Side-chain swaps in a nanobody against a bacterial CULT domain

The target is a bacterial CULT domain-containing protein: MVYRIEVAGAHRHTFANPHGLVFQIGCFSEATGCRGTGPASDDFTWFSGYEWQVGVCARCGIHLGWRFISHRTSFFGLIVDRLRDTSLHPSQQP

The starting nanobody, numbered sequentially along its chain, is: QVQLQESGGGLVQPGGSLRLSCAASGTIYGLYYMGWYRQAPGKERELVASILKSGYPEYAESVEGRFTISRDNVKNTLYLQMNSLKPEDTAMYYCRDLFTGSWGQGTQVTVSS

Here is the predicted structure of the unmutated complex.
């Protein structure tokens, strides 16, 4: 179960990490089956005011994106292509 | 892209130790998130341990306290130190780049008296 939200004016964003890898992410307030792992960091954060931790599939361990955490709230920035390949994929009806 | 080669498996008695290695080569993204899986005969592959680039580890409950995952970021090598081995640890062990999903070929660990 995922619950779409807008962060910084949009649900979807395209970002690059410091190594130049480009990700298309969707923002979700809840993502059943996804969890944050490791300590939070603000290094190169894409969302001002948020720290991030790696977001992984709780069952299989694969990298799905990031959990973003502020003092008030948190959300998941999940890689869109990996949502199509996991149980977290939103139901997509024609 | 990334190629992963495991080594260090073998036959060991219960209570013994082994150290597995996983060498990464090819196109390397910095190995942000790496893990060890195992597959015993007739069972599905299971995540045994994972480690972030920062060195933060996580373990399956069945191996916590006995196994230690570590990494050498200069050599691009992932390690699994396995202590106090039990017959139920017998499995094919696989290295995986959890960021890209790439698998190694596996190394056999057999714990038998």
């Amino acid at each position: 179960m995922v619950y779409r939200i807008e962060v910084a004016g949009a649900h979807r964003h395209t970002f690059a990490n410091p190594h130049g890898l480009v990700f298309q992410i969707g923002c979700f307030s809840e993502a059943t089956g996804c969890r944050g792992t490791g300590p939070a960091s603000d290094d190169f954060t894409w969302f001002s005011g948020y720290e991030w931790q790696v977001g992984v599939c709780a069952r299989c361990g694969i990298h799905l994106g990031w959990r973003f955490i502020s003092h008030r709230t948190s959300f998941f920035g999940l890689i869109v292509d990996r949502l199509r390949d996991t149980s977290l994929h939103p139901s997509q009806q024609p | 892209q990334v190629q992963l080669q495991e080594s260090g498996g073998g036959l060991v008695q219960p209570g013994g130790s082994l150290r597995l290695s996983c060498a990464a080569s090819g196109t390397i993204y910095g190995l942000y998130y790496m893990g060890w899986y195992r597959q015993a005969p007739g069972k599905e592959r299971e995540l045994v341990a994972s480690i972030l680039k920062s060195g933060y580890p996580e373990y399956a409950e069945s191996v916590e306290g006995r196994f230690t995952i570590s990494r050498d970021n200069v050599k691009n090598t992932l390690y699994l130190q396995m202590n106090s081995l039990k017959p139920e640890d017998t499995a094919m062990y696989y290295c995986r780049d959890l960021f890209t999903g790439s698998w190694g070929q596996g190394t056999q660990v057999t714990v038998s008296s």

All structures and effects described here come from computation, and none from experiment.

The first variant combines Tyr32Ser and Leu52Arg, and it ranks far worse than the start. In the starting nanobody, Tyr32 rests against the target's His19 and hydrogen-bonds to it, while Leu52 lies on the target's Thr37 and Val54. With both replaced, the model cannot place the nanobody reliably, so the start remains the working design.

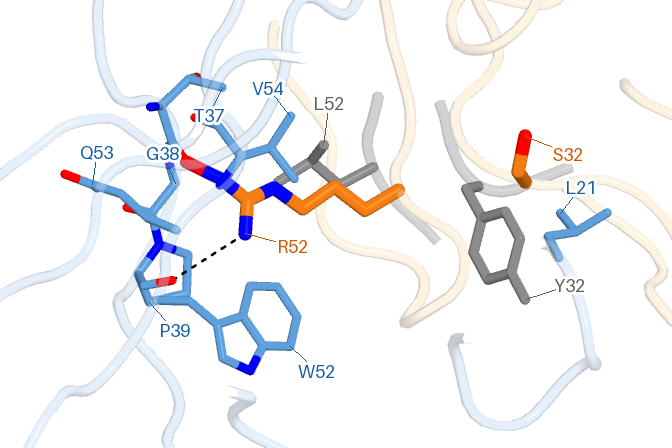
Tyr32Ser and Leu52Arg, with old side chains gray, new ones orange, and target residues including Leu21, Thr37 and Val54 blue. The close-ups each come from a single predicted structure, whose polar contacts are dashed; only those that persist from model to model count as bonds in the text.

Glu58Asn with Leu98Ser is predicted to impair binding. Glu58, in the nanobody's CDR2 loop, forms a salt bridge with target Arg35 and a hydrogen bond with target Thr37. Leu98, in CDR3, pairs its backbone with that of target His63. The new contacts are uncertain, but a neutral asparagine cannot make a salt bridge.

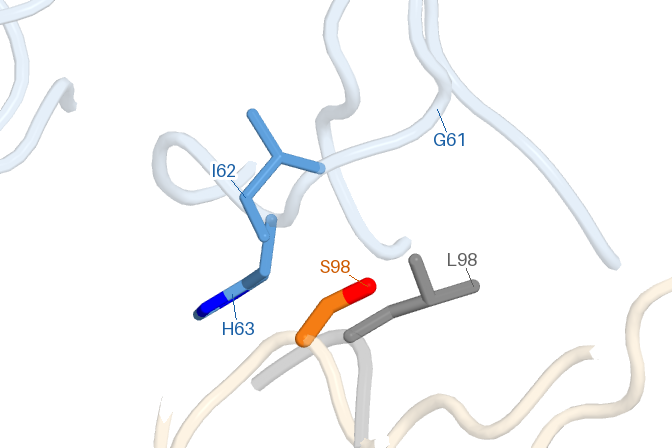
Leu98Ser near target Gly61, Ile62 and His63, overlaid on the earlier pose.

Leu98Phe alone is predicted to be very damaging, and no clear binding arrangement emerges. Phenylalanine has the same backbone groups for bonding to target His63, so the likelier trouble is a ring that fits poorly in leucine's space.

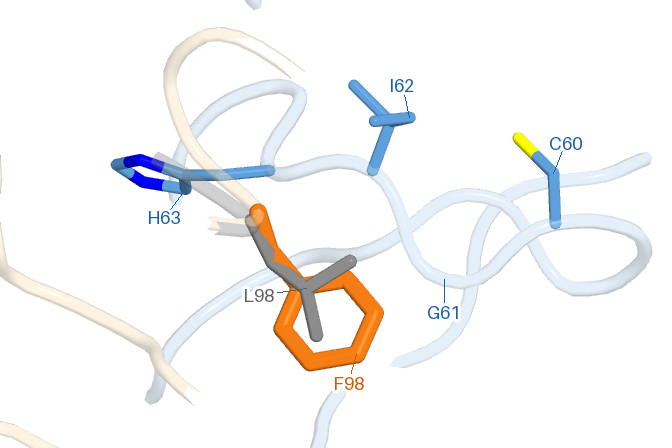
Leu98Phe beside the target stretch from Cys60 to His63.

Tyr32Leu plus Leu52Pro ranks far worse, leaving the nanobody's position unresolved. Leucine lacks the hydroxyl for bonding to target His19, and proline may distort the strand facing target Thr37 and Val54. Either swap could be responsible.

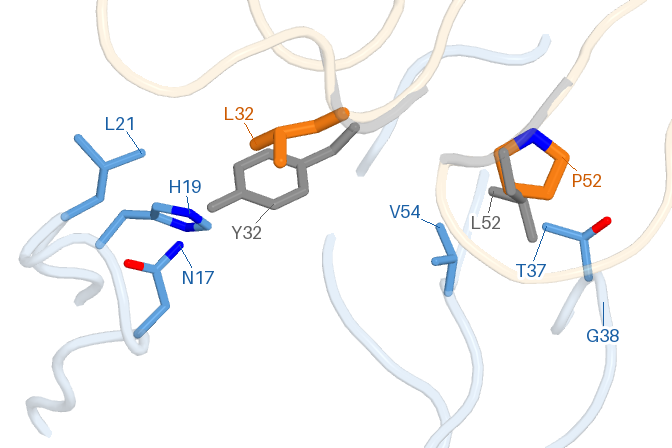
Tyr32Leu and Leu52Pro on the earlier pose, with target His19, Thr37 and Val54.

With Leu52Tyr and Glu58Asp, the nanobody is much less likely to bind, by the model. There is no dependable structure to inspect. Tyrosine may crowd target Thr37 and Val54, while aspartate keeps the negative charge but may fall short of target Arg35.

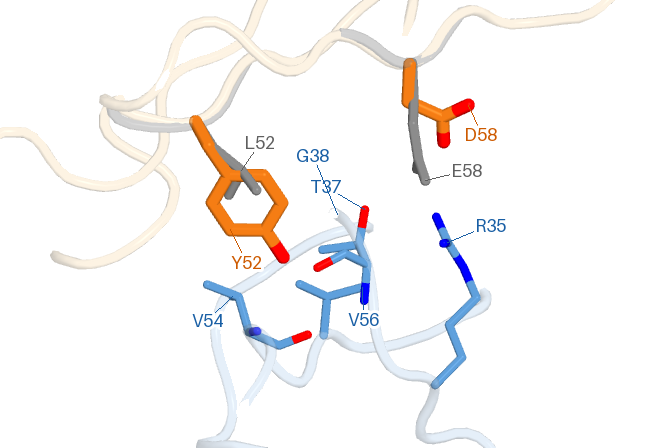
Leu52Tyr and Glu58Asp on the earlier pose, with target Arg35, Thr37 and Val54.

Tyr32Asp together with Gly101Leu is predicted to improve binding. Asp32 only grazes target His19, giving up the tyrosine's hydrogen bond. But where Gly101 hardly reached target Ile62, Leu101 sits against both Ile62 and Arg82 of the target, and the nanobody's Tyr33 now meets Ile62 too. The added packing plausibly outweighs the loss, though neither swap is tested alone. Both enter the working design.

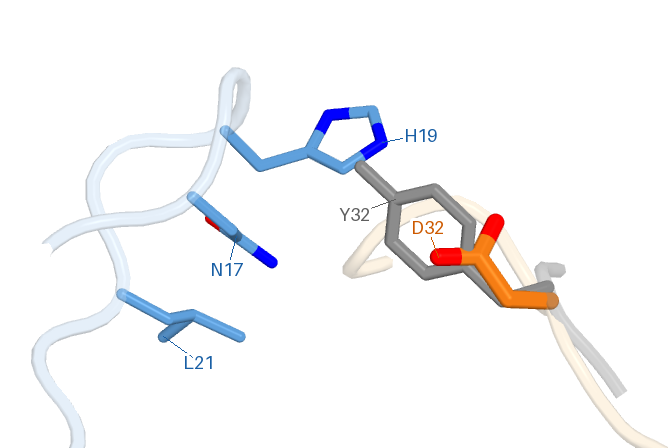
Tyr32Asp with target Asn17, His19 and Leu21.

Asp32Leu and Leu52Phe rank far below this new working design, and their contacts cannot be assigned. One puts a greasy side chain where aspartate brushed target His19. The other puts a ring, perhaps too large, where leucine met target Thr37 and Val54.

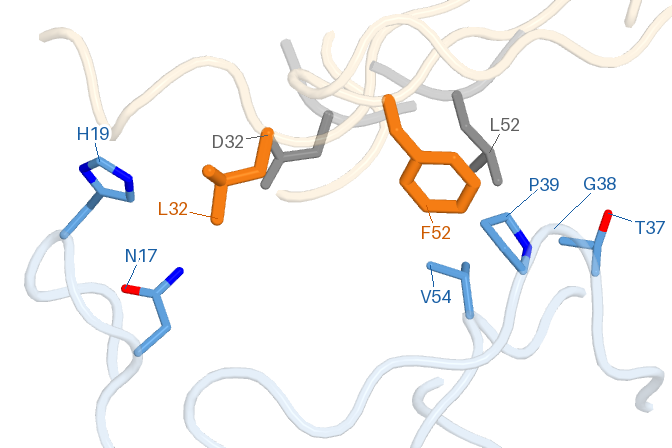
Asp32Leu and Leu52Phe with target His19, Thr37 and Val54.

Pairing Tyr33Arg with Leu52Phe is predicted to impair binding severely. The nanobody's Tyr33, in CDR1, lies across target Val56, Gly61, Ile62 and His63 and hydrogen-bonds to the Gly61 backbone. A charge may suit that partly nonpolar patch poorly, but the model settles on no arrangement, and Phe52 is equally suspect.

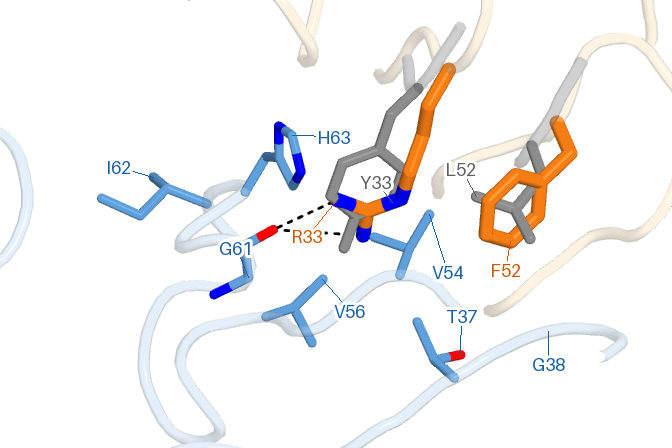
Tyr33Arg and Leu52Phe with target Thr37, Val54, Val56 and His63.

Tyr56Phe is predicted to be tolerated, ranking about the same. Either ring in this CDR2 position covers target Gly38 and Pro39, which suggests that the hydroxyl adds little. The working design stays as it is.

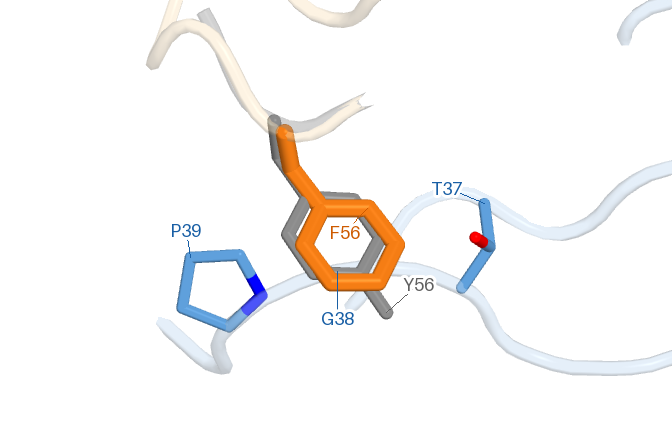
Tyr56Phe beside target Thr37, Gly38 and Pro39.

Tyr56Phe combined with Pro57Lys ranks better, and both swaps are carried forward. Phe56 still rests on target Gly38, though no longer on Pro39, and neither proline nor lysine at 57 touches the target consistently. Since Tyr56Phe alone is neutral, Pro57Lys seems to make the difference, by itself or in combination. The contacts do not show why.

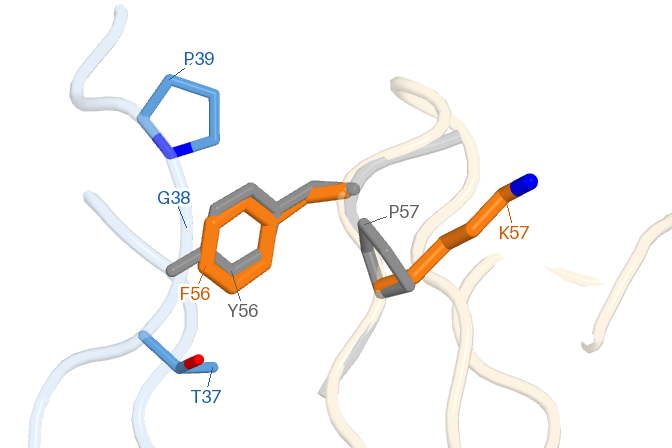
Tyr56Phe and Pro57Lys with target Thr37, Gly38 and Pro39.

Leu52Ile with Phe56Tyr is predicted to be highly damaging, and the modelled complex becomes unreliable. Tyrosine and phenylalanine were interchangeable at 56 before Lys57 arrived, so suspicion falls on Ile52. Its branch next to the backbone may fit poorly against target Thr37 and Val54.

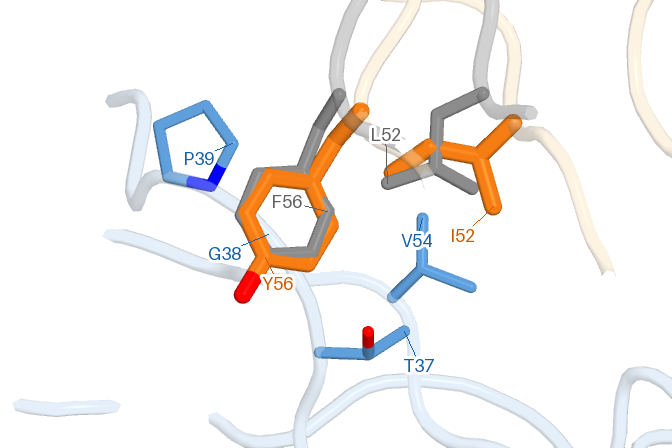
Leu52Ile and Phe56Tyr with target Thr37, Gly38, Pro39 and Val54.

The variant carrying Tyr33Phe and Glu58Arg ranks far worse, with no trustworthy placement. Phenylalanine has no hydroxyl to offer the backbone of target Gly61. Arginine puts a positive charge where glutamate paired with target Arg35, probably turning attraction into repulsion.

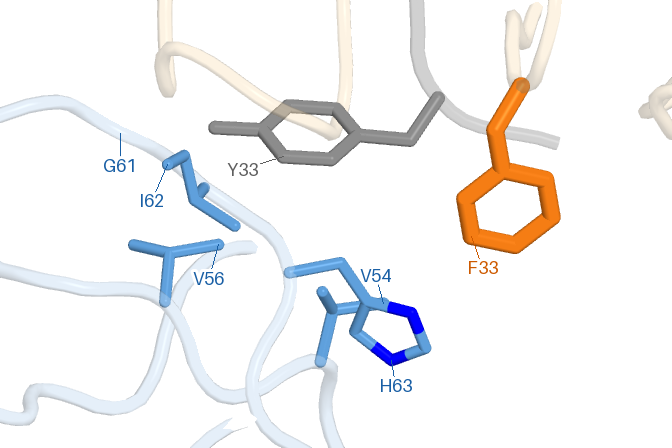
Tyr33Phe with target Val56, Gly61, Ile62 and His63.

Phe99Ser makes binding less likely, by the model. The phenylalanine, in CDR3, nestles among target Leu21, Phe23 and His63. Serine keeps the backbone hydrogen bond to target Arg82 and adds a bond to His63, while the nanobody's Tyr29 picks up target Gly20. These gains apparently cannot replace the ring's hydrophobic packing.

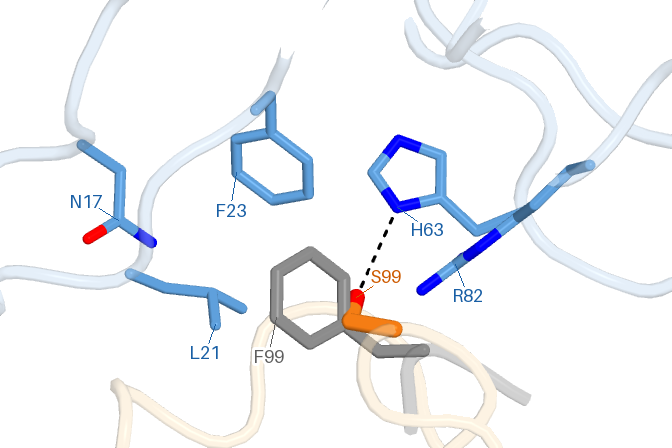
Phe99Ser with target Leu21, Phe23, His63 and Arg82.

Leu98Ala plus Thr100Glu is predicted to impair binding greatly. In the working design, Leu98 leans on target Ile62 as well as bonding to the His63 backbone, and Thr100 just skims target Arg82. Alanine would shed much of that packing. Glutamate might pair with the arginine, but the structure is too uncertain to tell.

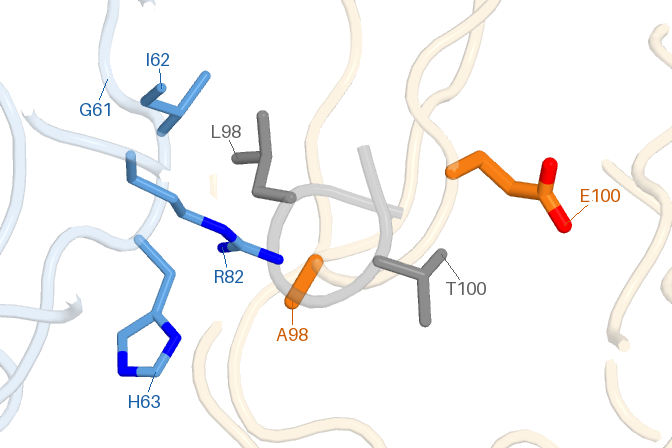
Leu98Ala and Thr100Glu on the earlier pose, with target Ile62, His63 and Arg82.

Tyr33Phe and Glu58Tyr together rank far worse, and the model finds no convincing fit. The pair removes both the hydroxyl facing target Gly61 and the charge facing target Arg35, so the cost of each cannot be separated.

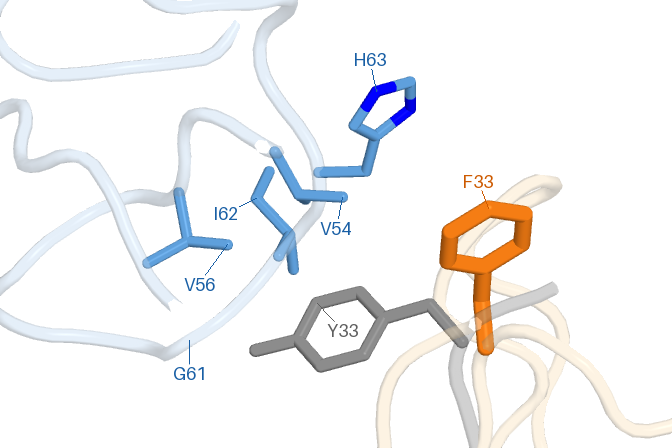
Tyr33Phe overlaid on the earlier pose, near target Val56, Gly61 and His63.

For Glu58Arg with Leu98Ile, the prediction is a large loss of binding, with the new contacts left undefined. Charge reversal opposite target Arg35 is a plausible cause, although isoleucine could also disturb the fit against target Ile62 and His63.

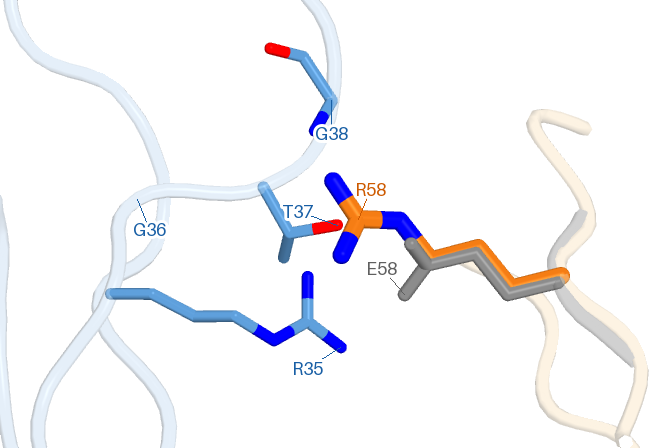
Glu58Arg on the earlier pose, beside the target stretch from Arg35 to Gly38.

Leu52Gln with Arg96Ala is predicted to be advantageous, and the pair joins the working design. Gln52 keeps leucine's contact with target Val54 and hydrogen-bonds to the backbone of target Thr37, so a slender side chain with a polar tip may suit this spot. Arg96 only brushed target Ile62 and Ala96 makes no lasting contact, but that swap may contribute too.

Nearby contacts shift as well. The nanobody's Asp32 bonds to target His19, and its Tyr37 to the backbone of target Gly61. Its Tyr33 gains packing on target Val54, while losing its hydrogen bond to Gly61 and its packing on Gly61 and Ile62.

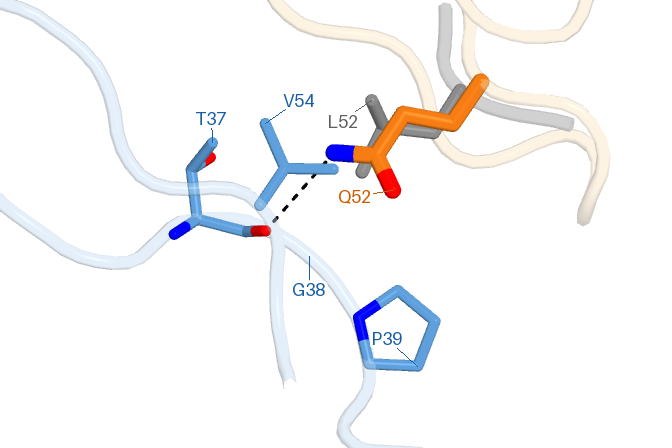
Leu52Gln with target Thr37, Gly38, Pro39 and Val54.

Tyr33Leu alone ranks better and is kept. The tyrosine pressed on target Val54, Val56 and His63, which leucine touches only lightly. The newly gained hydrogen bonds from the nanobody's Asp32 and Tyr37 disappear, but its Phe99 now reaches target Trp66. A smaller residue at 33 may let CDR3 settle more favorably, though the contacts explain the gain only in part.

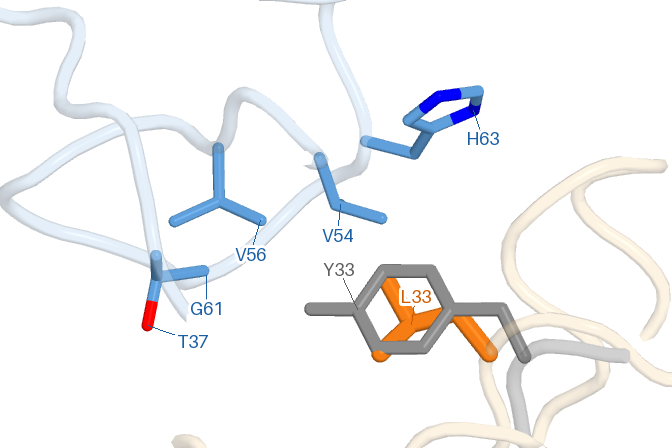
Tyr33Leu with target Val54, Val56 and His63.

That variant is the best overall, ranking far above the start with a confidently predicted interface. It carries Tyr32Asp, Tyr33Leu, Leu52Gln, Tyr56Phe, Pro57Lys, Arg96Ala and Gly101Leu.

Its sequence is: QVQLQESGGGLVQPGGSLRLSCAASGTIYGLDLMGWYRQAPGKERELVASIQKSGFKEYAESVEGRFTISRDNVKNTLYLQMNSLKPEDTAMYYCADLFTLSWGQGTQVTVSS

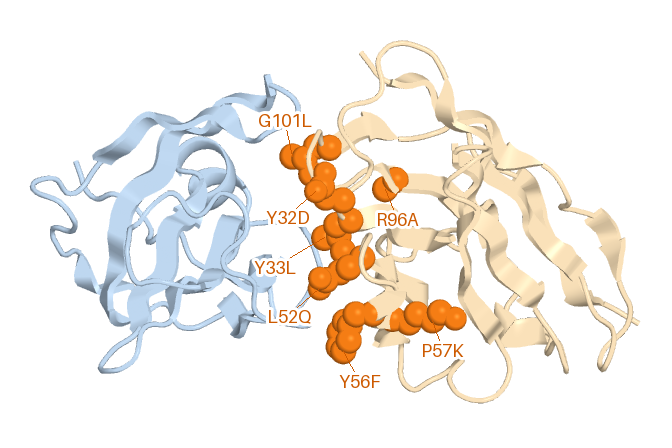
The final complex, with the target pale blue, the nanobody pale orange, and side chains that differ from the start as orange spheres.

Against this target, the predictions favor a largely hydrophobic CDR3. That means an aromatic ring at 99 against target Leu21, His63 and Trp66, leucine at 98, and probably leucine at 101 against target Ile62 and Arg82, with the backbones of 98 and 99 bonding to Arg82. Around this core, the nanobody's Tyr29 and Thr100 cover target Leu21, its Trp103 meets target Ile62, and its Tyr37 bonds to the backbone of target Cys60.

In CDR2, the model favors glutamate at 58 for target Arg35 and Thr37, a ring at 56 over target Gly38 and Pro39, and glutamine at 52, seen only alongside Ala96. In that setting, it prefers leucine to tyrosine at 33 in CDR1. The clearest things to avoid are phenylalanine at 98 and serine at 99. Replacing Glu58, or putting an aromatic residue, arginine, proline or isoleucine at 52, also ranks worse every time, though that evidence comes entirely from paired swaps.